# Designing a minibinder against a spore coat protein

The target is a spore coat protein, or possibly one domain of it, from a Thermoanaerobacterales bacterium: MNLNDRDIAYMMLNQHKHEAATLTNFILECSNEQLRMDAQNALEEVFSHQKQIFDIMNQRGWYQIQPADQQQLSKAQQSISTIEQNMMQM

The starting design is a 94-residue minibinder: DEEEYFDRLIKAQESLLEEAEEAETEEEAVKKLEKAQELAREAAELVQFFVRNNRGGEEVSRYIFILFSAMRRFRKLRLRFLFKRLKENFFFFF

Predicted complex (target, then binder):
């Protein structure tokens, strides 16, 4: 089966996501102010490019965007509430 | 040694990017780009290792600079490739 446009766009979306993760990790470990600023600027460029790919995929129906359902939201809120309660009791 | 290995990863990634630009088919280009991503990920892990182990000031900064330059070149190539492909397959609208 030949590669289709969806598979290529998904591959490139993933590559941008990995690049963003890499830059984020370097920023958080970077004490050099100039290098930190350079990494932050690169990260914003990655966000802009990733958004262009993401929007194209969404527009064409290739990337299934699922709104968080109520159950998933409630579970996340419960987890946050538990953490906050534990912090308050300390 | 890890520094020599990093240099080899960057050189191999650069070669793959050149091969992707010169590929006769888009399928071949995509395979080269996927391989380049694997090398890019490994190179980033090595630089993280250098940073965490305090491998020295200016030397570590040079590896970070080289990595960021390679990441930027790779990012631009991916966008050029995707834009060209999508334009060829669909009516151009914006």
């Amino acid at each position: 089966m030949n590669l289709n446009d969806r598979d290529i766009a998904y591959m490139m979306l993933n590559q941008h996501k990995h690049e963003a993760a890499t830059l984020t990790n370097f920023i958080l470990e970077c004490s050099n102010e100039q290098l930190r600023m350079d990494a932050q600027n690169a990260l914003e460029e990655v966000f802009s490019h990733q958004k262009q790919i993401f929007d194209i995929m969404n527009q064409r129906g290739w990337y299934q965007i699922q709104p968080a359902d109520q159950q998933q939201l409630s579970k996340a809120q419960q987890s946050i509430s538990t953490i906050e309660q534990n912090m308050m009791q300390m | 040694d890890e520094e020599e290995y990093f240099d080899r990863l960057i050189k191999a990634q650069e070669s793959l990017l050149e091969e992707a630009e010169e590929a006769e088919t888009e399928e071949e280009a995509v395979k080269k780009l996927e391989k380049a991503q694997e090398l890019a990920r490994e190179a980033a892990e090595l630089v993280q290792f250098f940073v965490r182990n305090n491998r020295g000031g200016e030397e570590v900064s040079r590896y970070i600079f080289i990595l960021f330059s390679a990441m930027r070149r790779f990012r631009k190539l991916r966008l050029r490739f995707l834009f060209k492909r999508l334009k060829e397959n669909f009516f151009f609208f914006f």

The site is mostly helical. The binder's helix 3 runs across hydrophobic target residues such as Phe26, Met12 and Ile53, and brings arginines to the target's Glu19, Glu45 and Asp5. Helix 2 lies alongside, reaching the target's Met11, Gln15 and Phe26, and a phenylalanine-rich tail follows helix 3.

All structures and outcomes here are computed, and none has been measured. Each variant is compared with the working design, the best one so far.

## The middle of helix 3 and its neighbours

Would S61A, R75I and R85N strengthen the binder's grip on the target? No, the predicted grip is far weaker, and the variant finds no reliable placement. All three sit in helix 3. The binder's Ser61 only grazes target Leu35, but its Arg75 forms salt bridges with target Glu19 and Glu45, and its Arg85 with target Asp5. Leaving those acids without partners is a plausible cause, though the swaps cannot be separated.

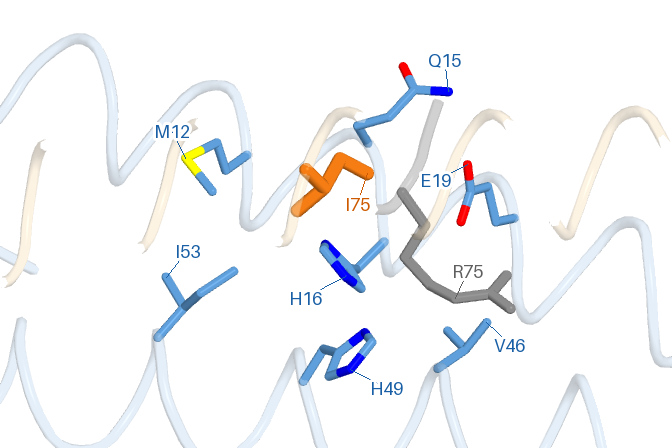
R75I is shown near target His16, Glu19 and His49, with the old side chain gray, the new one orange and target residues blue. In every panel, a dashed line is a polar contact in that particular model; a bond that most other predictions lack is treated as absent in the text.

Is the variant with Q37K, R78L and L79T going to bind worse? Yes, it is predicted to, and its position becomes uncertain. In the working design, Gln37 rests on target Gln15, Arg78 bonds to target Gln15 and Glu19, and Leu79 lies against target His49 and Ile53. Leucine cannot make arginine's polar bonds, and threonine offers less hydrophobic surface than leucine, so either change may contribute.

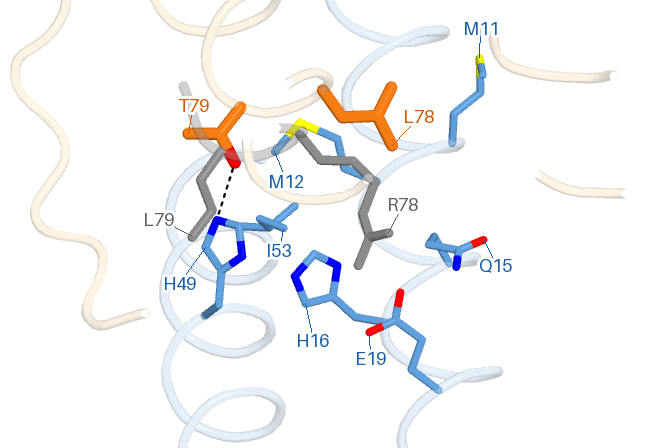
R78L and L79T are shown with target Met12, Gln15, Glu19, His49 and Ile53.

After E34Q, Q37N and F92E, how well does the binder bind? Probably better, by the prediction, and this becomes the working design. On helix 2, Gln34 and Asn37 keep their predecessors' contacts with target Met11 and Gln15. In the tail, Glu92 brushes target His49, where phenylalanine had no lasting contact. The binder's Arg41 also replaces its Arg78 in hydrogen bonding to target Gln15. These small shifts single out no swap.

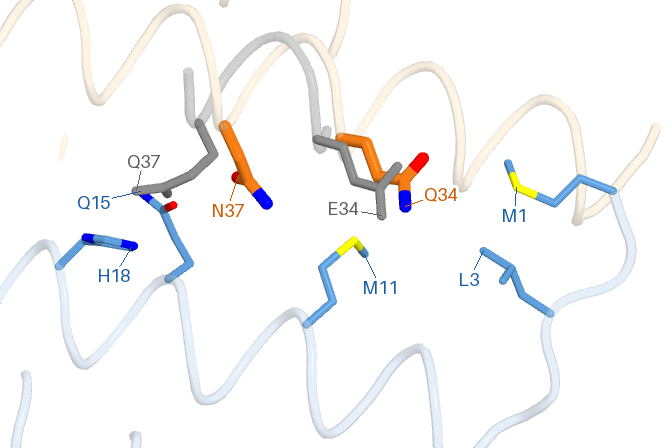
E34Q and Q37N are shown with target Met11, Gln15 and His18.

Do N37Y, R75Q and L86M make the binder stickier? No, it is modelled as far less sticky, with no dependable binding arrangement. Tyrosine adds bulk beside target Gln15, and methionine replaces a leucine fitted against target Asp5, Arg60 and Trp62. Glutamine at binder position 75 can hydrogen bond but cannot balance target Glu19 and Glu45, which again suggests that charge matters there.

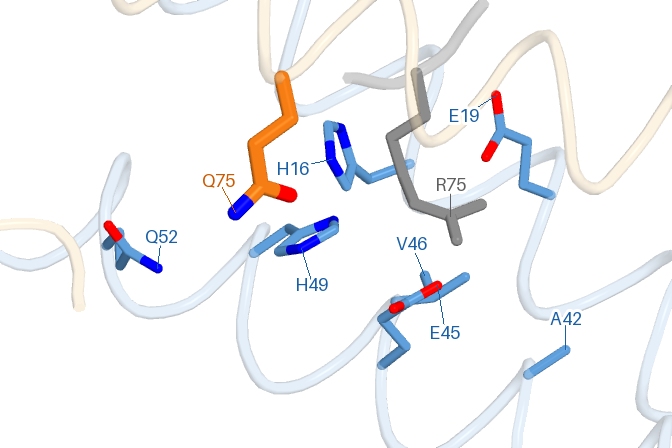
R75Q, laid onto the earlier design's pose, is shown with target Glu19, Glu45 and His49.

Does R78H tend to improve or spoil binding? It is predicted to spoil it. The binder's His78 still lies against target Met12 and adds a hydrogen bond to target Gln15, but arginine's salt bridge to target Glu19 is gone. Histidine is shorter and mostly neutral, so it may be a poorer neighbour for that acid.

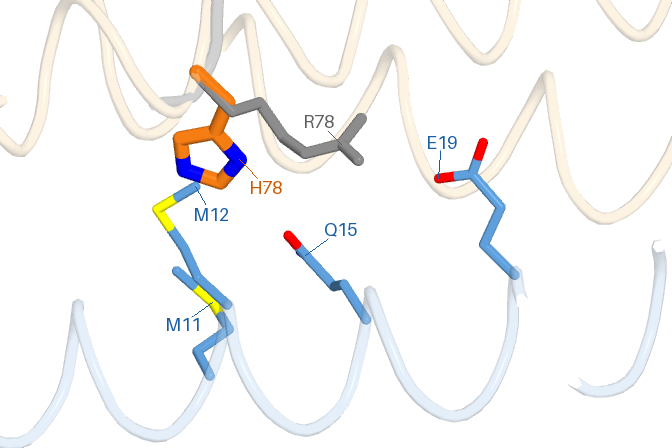
R78H is shown with target Met12, Gln15 and Glu19.

Would the binder bind better or worse after A12E, V51F and R78K? Better, according to the model, and all three are carried forward. Binder position 12, in helix 1, stays off the interface. On helix 2, Phe51 extends valine's contact with target Phe26 to Glu29 and Cys30, an attractive but unproven explanation. The binder's Lys78 makes the same contacts histidine did, also without the salt bridge. That bridge is therefore dispensable in this combination, though keeping a positive charge nearby may help.

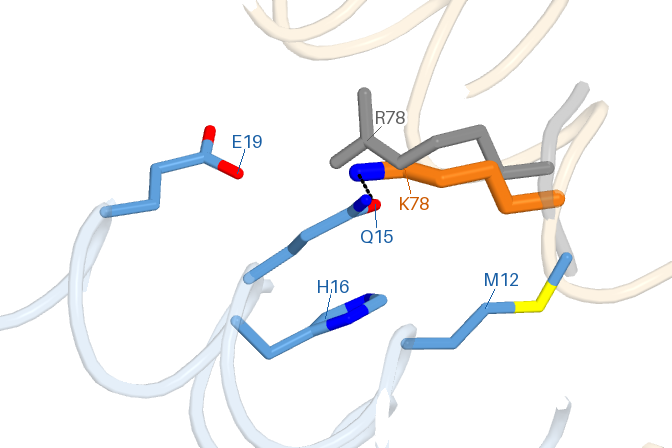
R78K is shown with target Met12, Gln15, His16 and Glu19.

## The tail and the flanks of the site

Would N37Q, R52K and F91S strengthen the grip? No, the computed grip is much weaker. The binder's Gln37 still meets target Gln15, and its Lys52 skims target Glu29 as arginine did. In the tail, Ser91 keeps the backbone hydrogen bond to target Gln52, which needs no particular side chain. The contacts do not explain the drop.

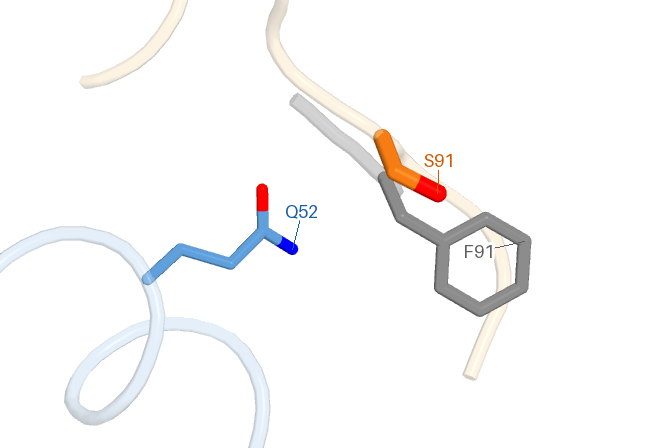
F91S is shown with target Gln52.

Is the variant with F83L, L86E and F90Y going to bind worse? Yes, far worse in the prediction, with no settled position on the target. Near the end of helix 3, the binder's Phe83 covers target Gln52, Ile53 and Ile56, and leucine offers less surface. Glu86 brings a charge to leucine's place beside target Trp62 and acidic Asp5, probably a poor match. The binder's Phe90 had only grazed target Gln52.

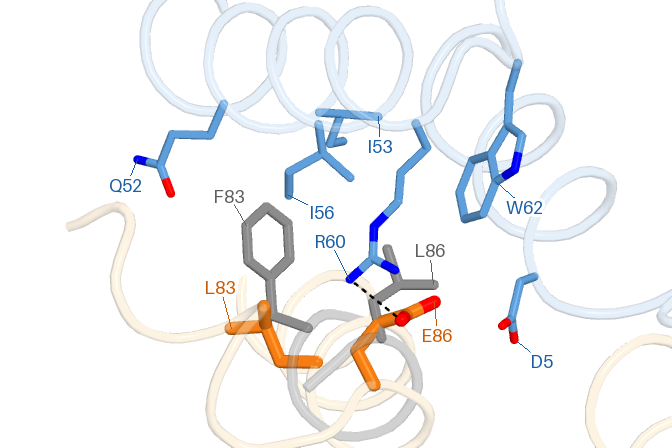
L86E and F83L are shown with target Asp5, Ile53, Ile56, Arg60 and Trp62.

After R41K, how well does the binder bind? The prediction is far less well. On helix 2, the binder's Arg41 both leans on target His18 and hydrogen bonds to it, while lysine only leans on it. The charge is unchanged, so arginine's broad, flat tip may matter, although one lost bond is a thin explanation for so large a fall.

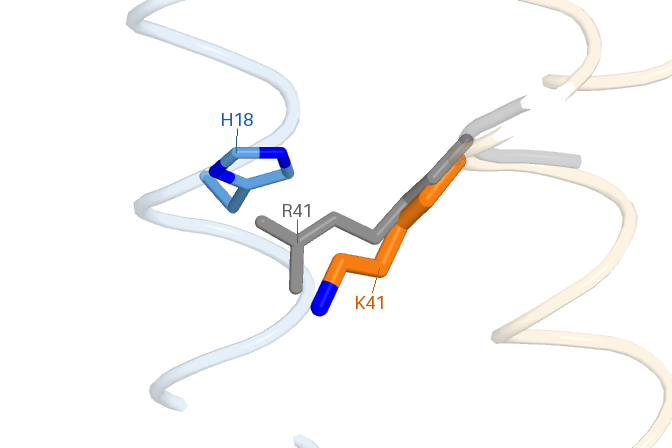
R41K is shown with target His18.

Do L79A, F83L and E88P make the binder stickier? No, it is expected to be much less sticky, and the model cannot place it with confidence. The first two swaps shrink helix 3 side chains that cover target Ile53. Proline cannot make the salt bridge from the binder's Glu88 to target Arg60, and it constrains the start of the tail. Any of these could contribute.

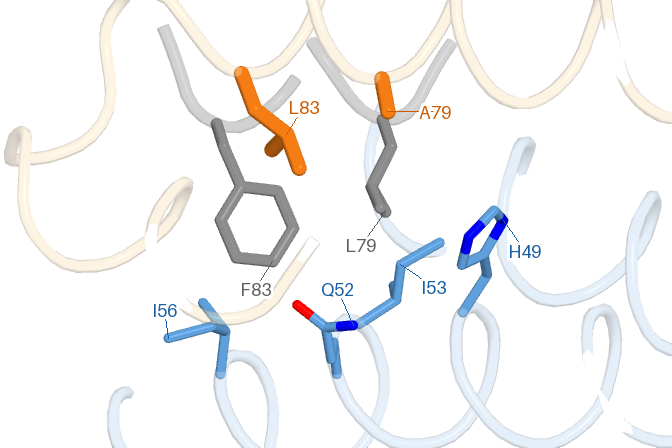
F83L and L79A, laid onto the earlier design's pose, are shown with target His49, Gln52, Ile53 and Ile56.

## The two ends of helix 2 and the tail

Does V30F tend to improve or spoil binding? The model has it improving binding, and Phe30 joins the working design. Valine at this helix 2 position touches target Leu3, Ile8 and Met11. Phenylalanine keeps those contacts and reaches target Met1, while the binder's Gln34 gains a hydrogen bond to target Gln15. This swap stands alone and earns the credit, probably because the larger ring covers the hydrophobic patch more fully.

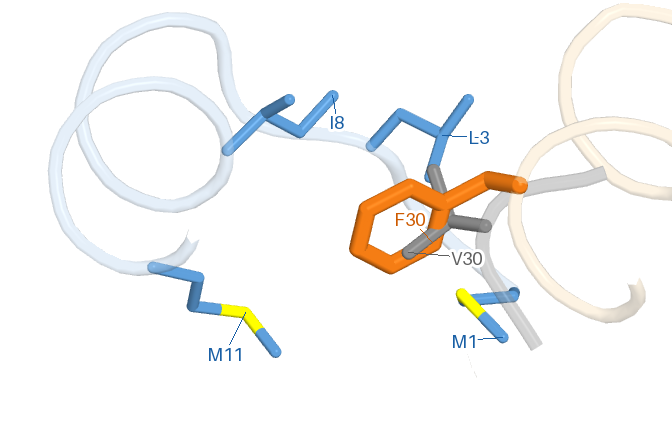
V30F is shown with target Met1, Leu3, Ile8 and Met11.

Would the binder bind better or worse after R85Y, E88D and F91K? Much worse, in the model, which finds no convincing arrangement. The binder's Arg85 pairs with target Asp5 and hydrogen bonds to the backbone of target Leu3, and tyrosine lacks its charge. Asp88 stays acidic but may be too short to reach target Arg60. Lys91 adds a positive charge where the binder's backbone meets target Gln52. Their shares of the loss are unknown.

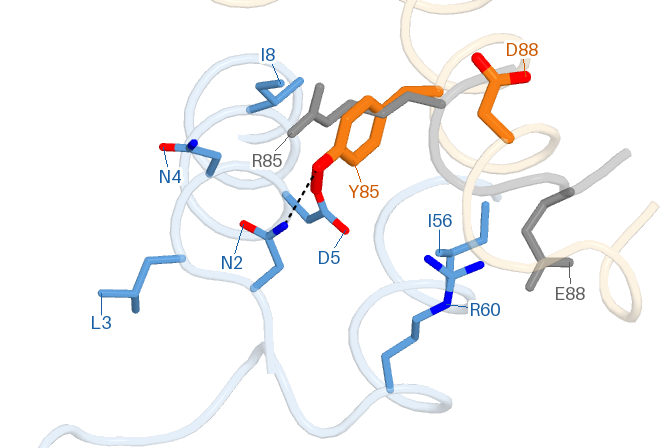
R85Y and E88D are shown with target Leu3, Asp5, Ile56 and Arg60.

Would L33E, N37T and F93I strengthen the grip? No, they are predicted to weaken it greatly. On helix 2, Glu33 loses leucine's faint contact with target Met12, and Thr37 only skims target Gln15. In the tail, Ile93 gives up phenylalanine's contact with target Glu45 and merely brushes Ser48. The binder's Gln34 and Arg41 lose hydrogen bonds too, so several small losses may be adding up.

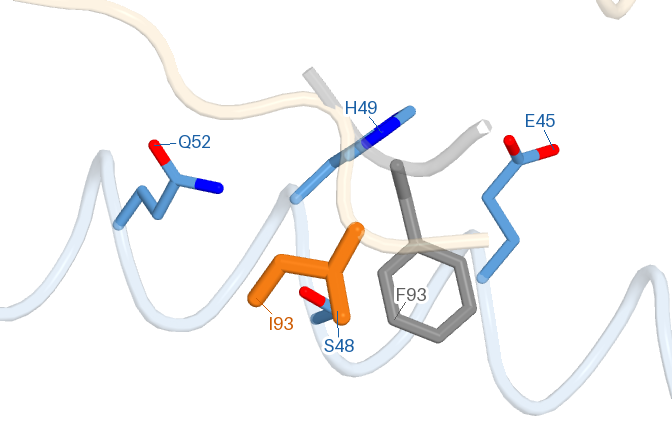
F93I is shown with target Glu45, Ser48, His49 and Gln52.

Is the variant with F30H, L86V and F94M going to bind worse? Yes, the prediction is far worse, and its placement is unreliable. His30 puts a polar ring on the hydrophobic patch around target Leu3 and Ile8, while Val86 has less reach than leucine toward target Trp62. Both are likelier causes than replacing the binder's Phe94, which hardly meets target Glu45.

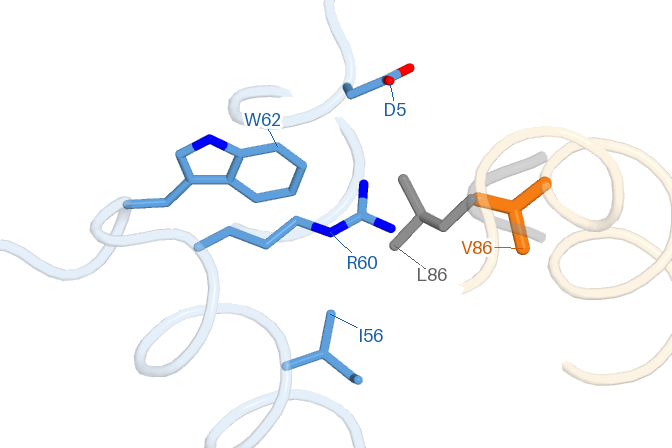
L86V, laid onto the earlier design's pose, is shown with target Asp5, Ile56, Arg60 and Trp62.

## Around the target's first helix

After R41P, L82Y and F91L, how well does the binder bind? Probably far less well, as computed. The binder's Pro41 loses target His18 and may distort helix 2. On helix 3, Tyr82 gains a hydrogen bond to the backbone of target Asp5 but gives up leucine's contact with target Ile53, while Leu91 in the tail keeps its bond to target Gln52. The binder's Phe30 loses target Leu3 and Met11, so the bulkier tyrosine may be displacing its surroundings.

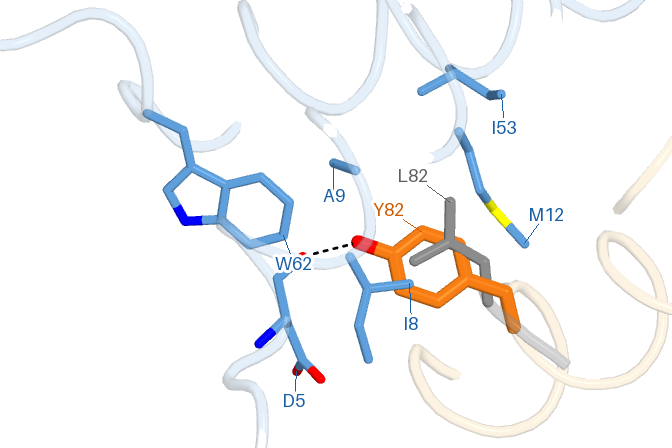
L82Y is shown with target Asp5, Ile8, Ala9, Met12 and Ile53.

Do E27M, F81Y and R85M make the binder stickier? No, it is predicted to be far less sticky. The binder's Met27 shifts from target Met1 and Leu3 to Ile8, and its Tyr81 loses target Met12. Its Met85 touches target Ile8 but makes neither arginine's salt bridge nor its backbone hydrogen bond. Every variant lacking Arg85 has fared badly, which suggests a need for its charge, though each carries other swaps.

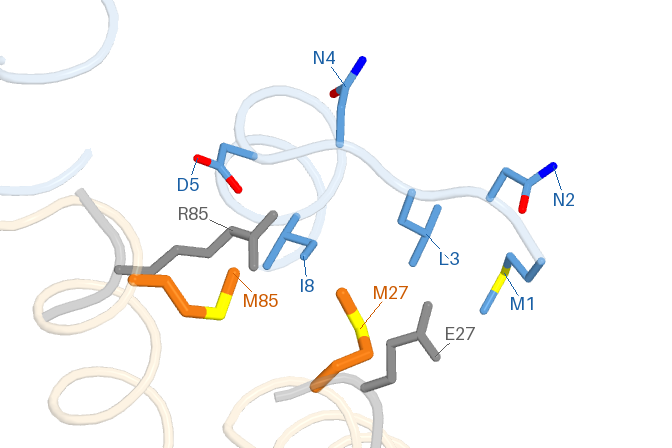
R85M and E27M are shown with target Met1, Leu3, Asp5 and Ile8.

Do R41I, F91S and F93I tend to improve or spoil binding? They are predicted to spoil it badly. The binder's Ile41 touches target His18 but cannot hydrogen bond to it. In the tail, Ser91 keeps the backbone bond to target Gln52, while Ile93 loses target Glu45. Both tail swaps have appeared in other poor variants, hinting that the rings are useful, but neither is tested alone.

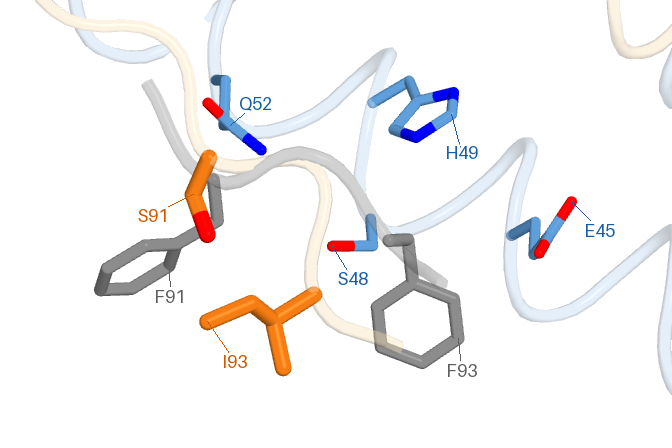
F91S and F93I are shown with target Glu45, Ser48, His49 and Gln52.

Would the binder bind better or worse after Q34F? Worse, the model indicates. The binder's Phe34 reaches target Met1, Leu3 and Met11 but gives up glutamine's hydrogen bond to target Gln15. Meanwhile, the binder's Phe30 loses target Met11 and its Glu27 loses target Leu3. The new ring seems to compete for a patch that is already covered.

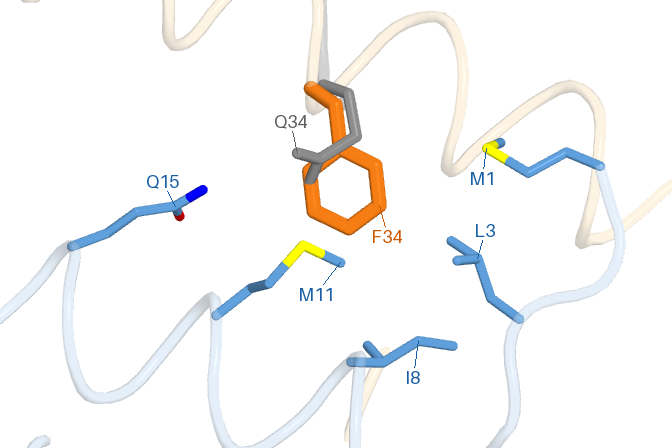
Q34F is shown with target Met1, Leu3, Met11 and Gln15.

Would E26D, N37Q and F65K strengthen the grip? Yes, the predicted grip is stronger, and the swaps are kept. The binder's Asp26 still grazes target Leu3, and its Gln37 still rests on target Gln15. On helix 3, Lys65 comes just within reach of target Asp38, a favorable charge pairing, though no salt bridge forms. N37Q also appeared in a much poorer variant, so its value is unclear. The binder's Gln34 and Arg41 lose their hydrogen bonds to target Gln15 and His18, so neither bond is essential here.

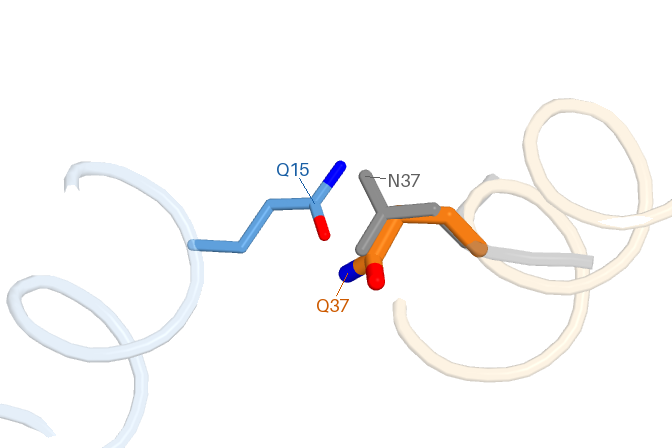
N37Q is shown with target Gln15.

## The whole interface

That last variant is the best overall, with a confidently modelled interface and far better predicted binding than the start. It carries A12E, E26D, V30F, E34Q, V51F, F65K, R78K and F92E, with position 37 back at glutamine.

Its sequence is: DEEEYFDRLIKEQESLLEEAEEAETDEEAFKKLQKAQELAREAAELVQFFFRNNRGGEEVSRYIKILFSAMRRFRKLKLRFLFKRLKENFFEFF

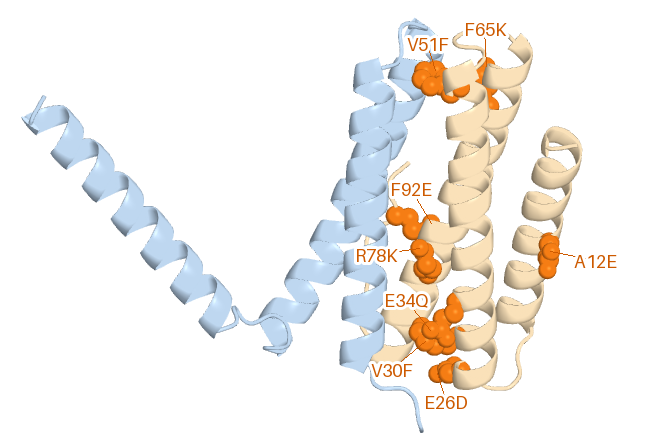
The final complex is shown with the target pale blue, the binder pale orange and the side chains that differ from the start as orange spheres.

The predictions favor a binder that covers this target's hydrophobic patches with well-sized side chains. The clearest case is phenylalanine at binder position 30, over target Leu3, Ile8 and Met11. The binder's Phe51, Ile64 and Phe68 gather around target Phe26, while its Leu79, Leu82, Phe83 and Leu86 cover the surface formed by target Met12, Ile53, Ile56 and Trp62.

They also favor matched charges: binder Arg72 and Arg75 at target Glu45, with Arg75 also reaching Glu19, binder Arg85 at target Asp5, and binder Glu88 at target Arg60. At binder position 78, arginine or lysine appears preferable to histidine. Arginine is favored over lysine at binder position 41, for reasons the contacts leave unclear.

The predictions argue against a second ring at binder position 34 beside Phe30. With less certainty, because the swaps came in groups, they also argue against neutralizing Arg75 or Arg85, shrinking or adding polarity to the hydrophobic contacts of helix 3, and replacing the tail's Phe91 or Phe93.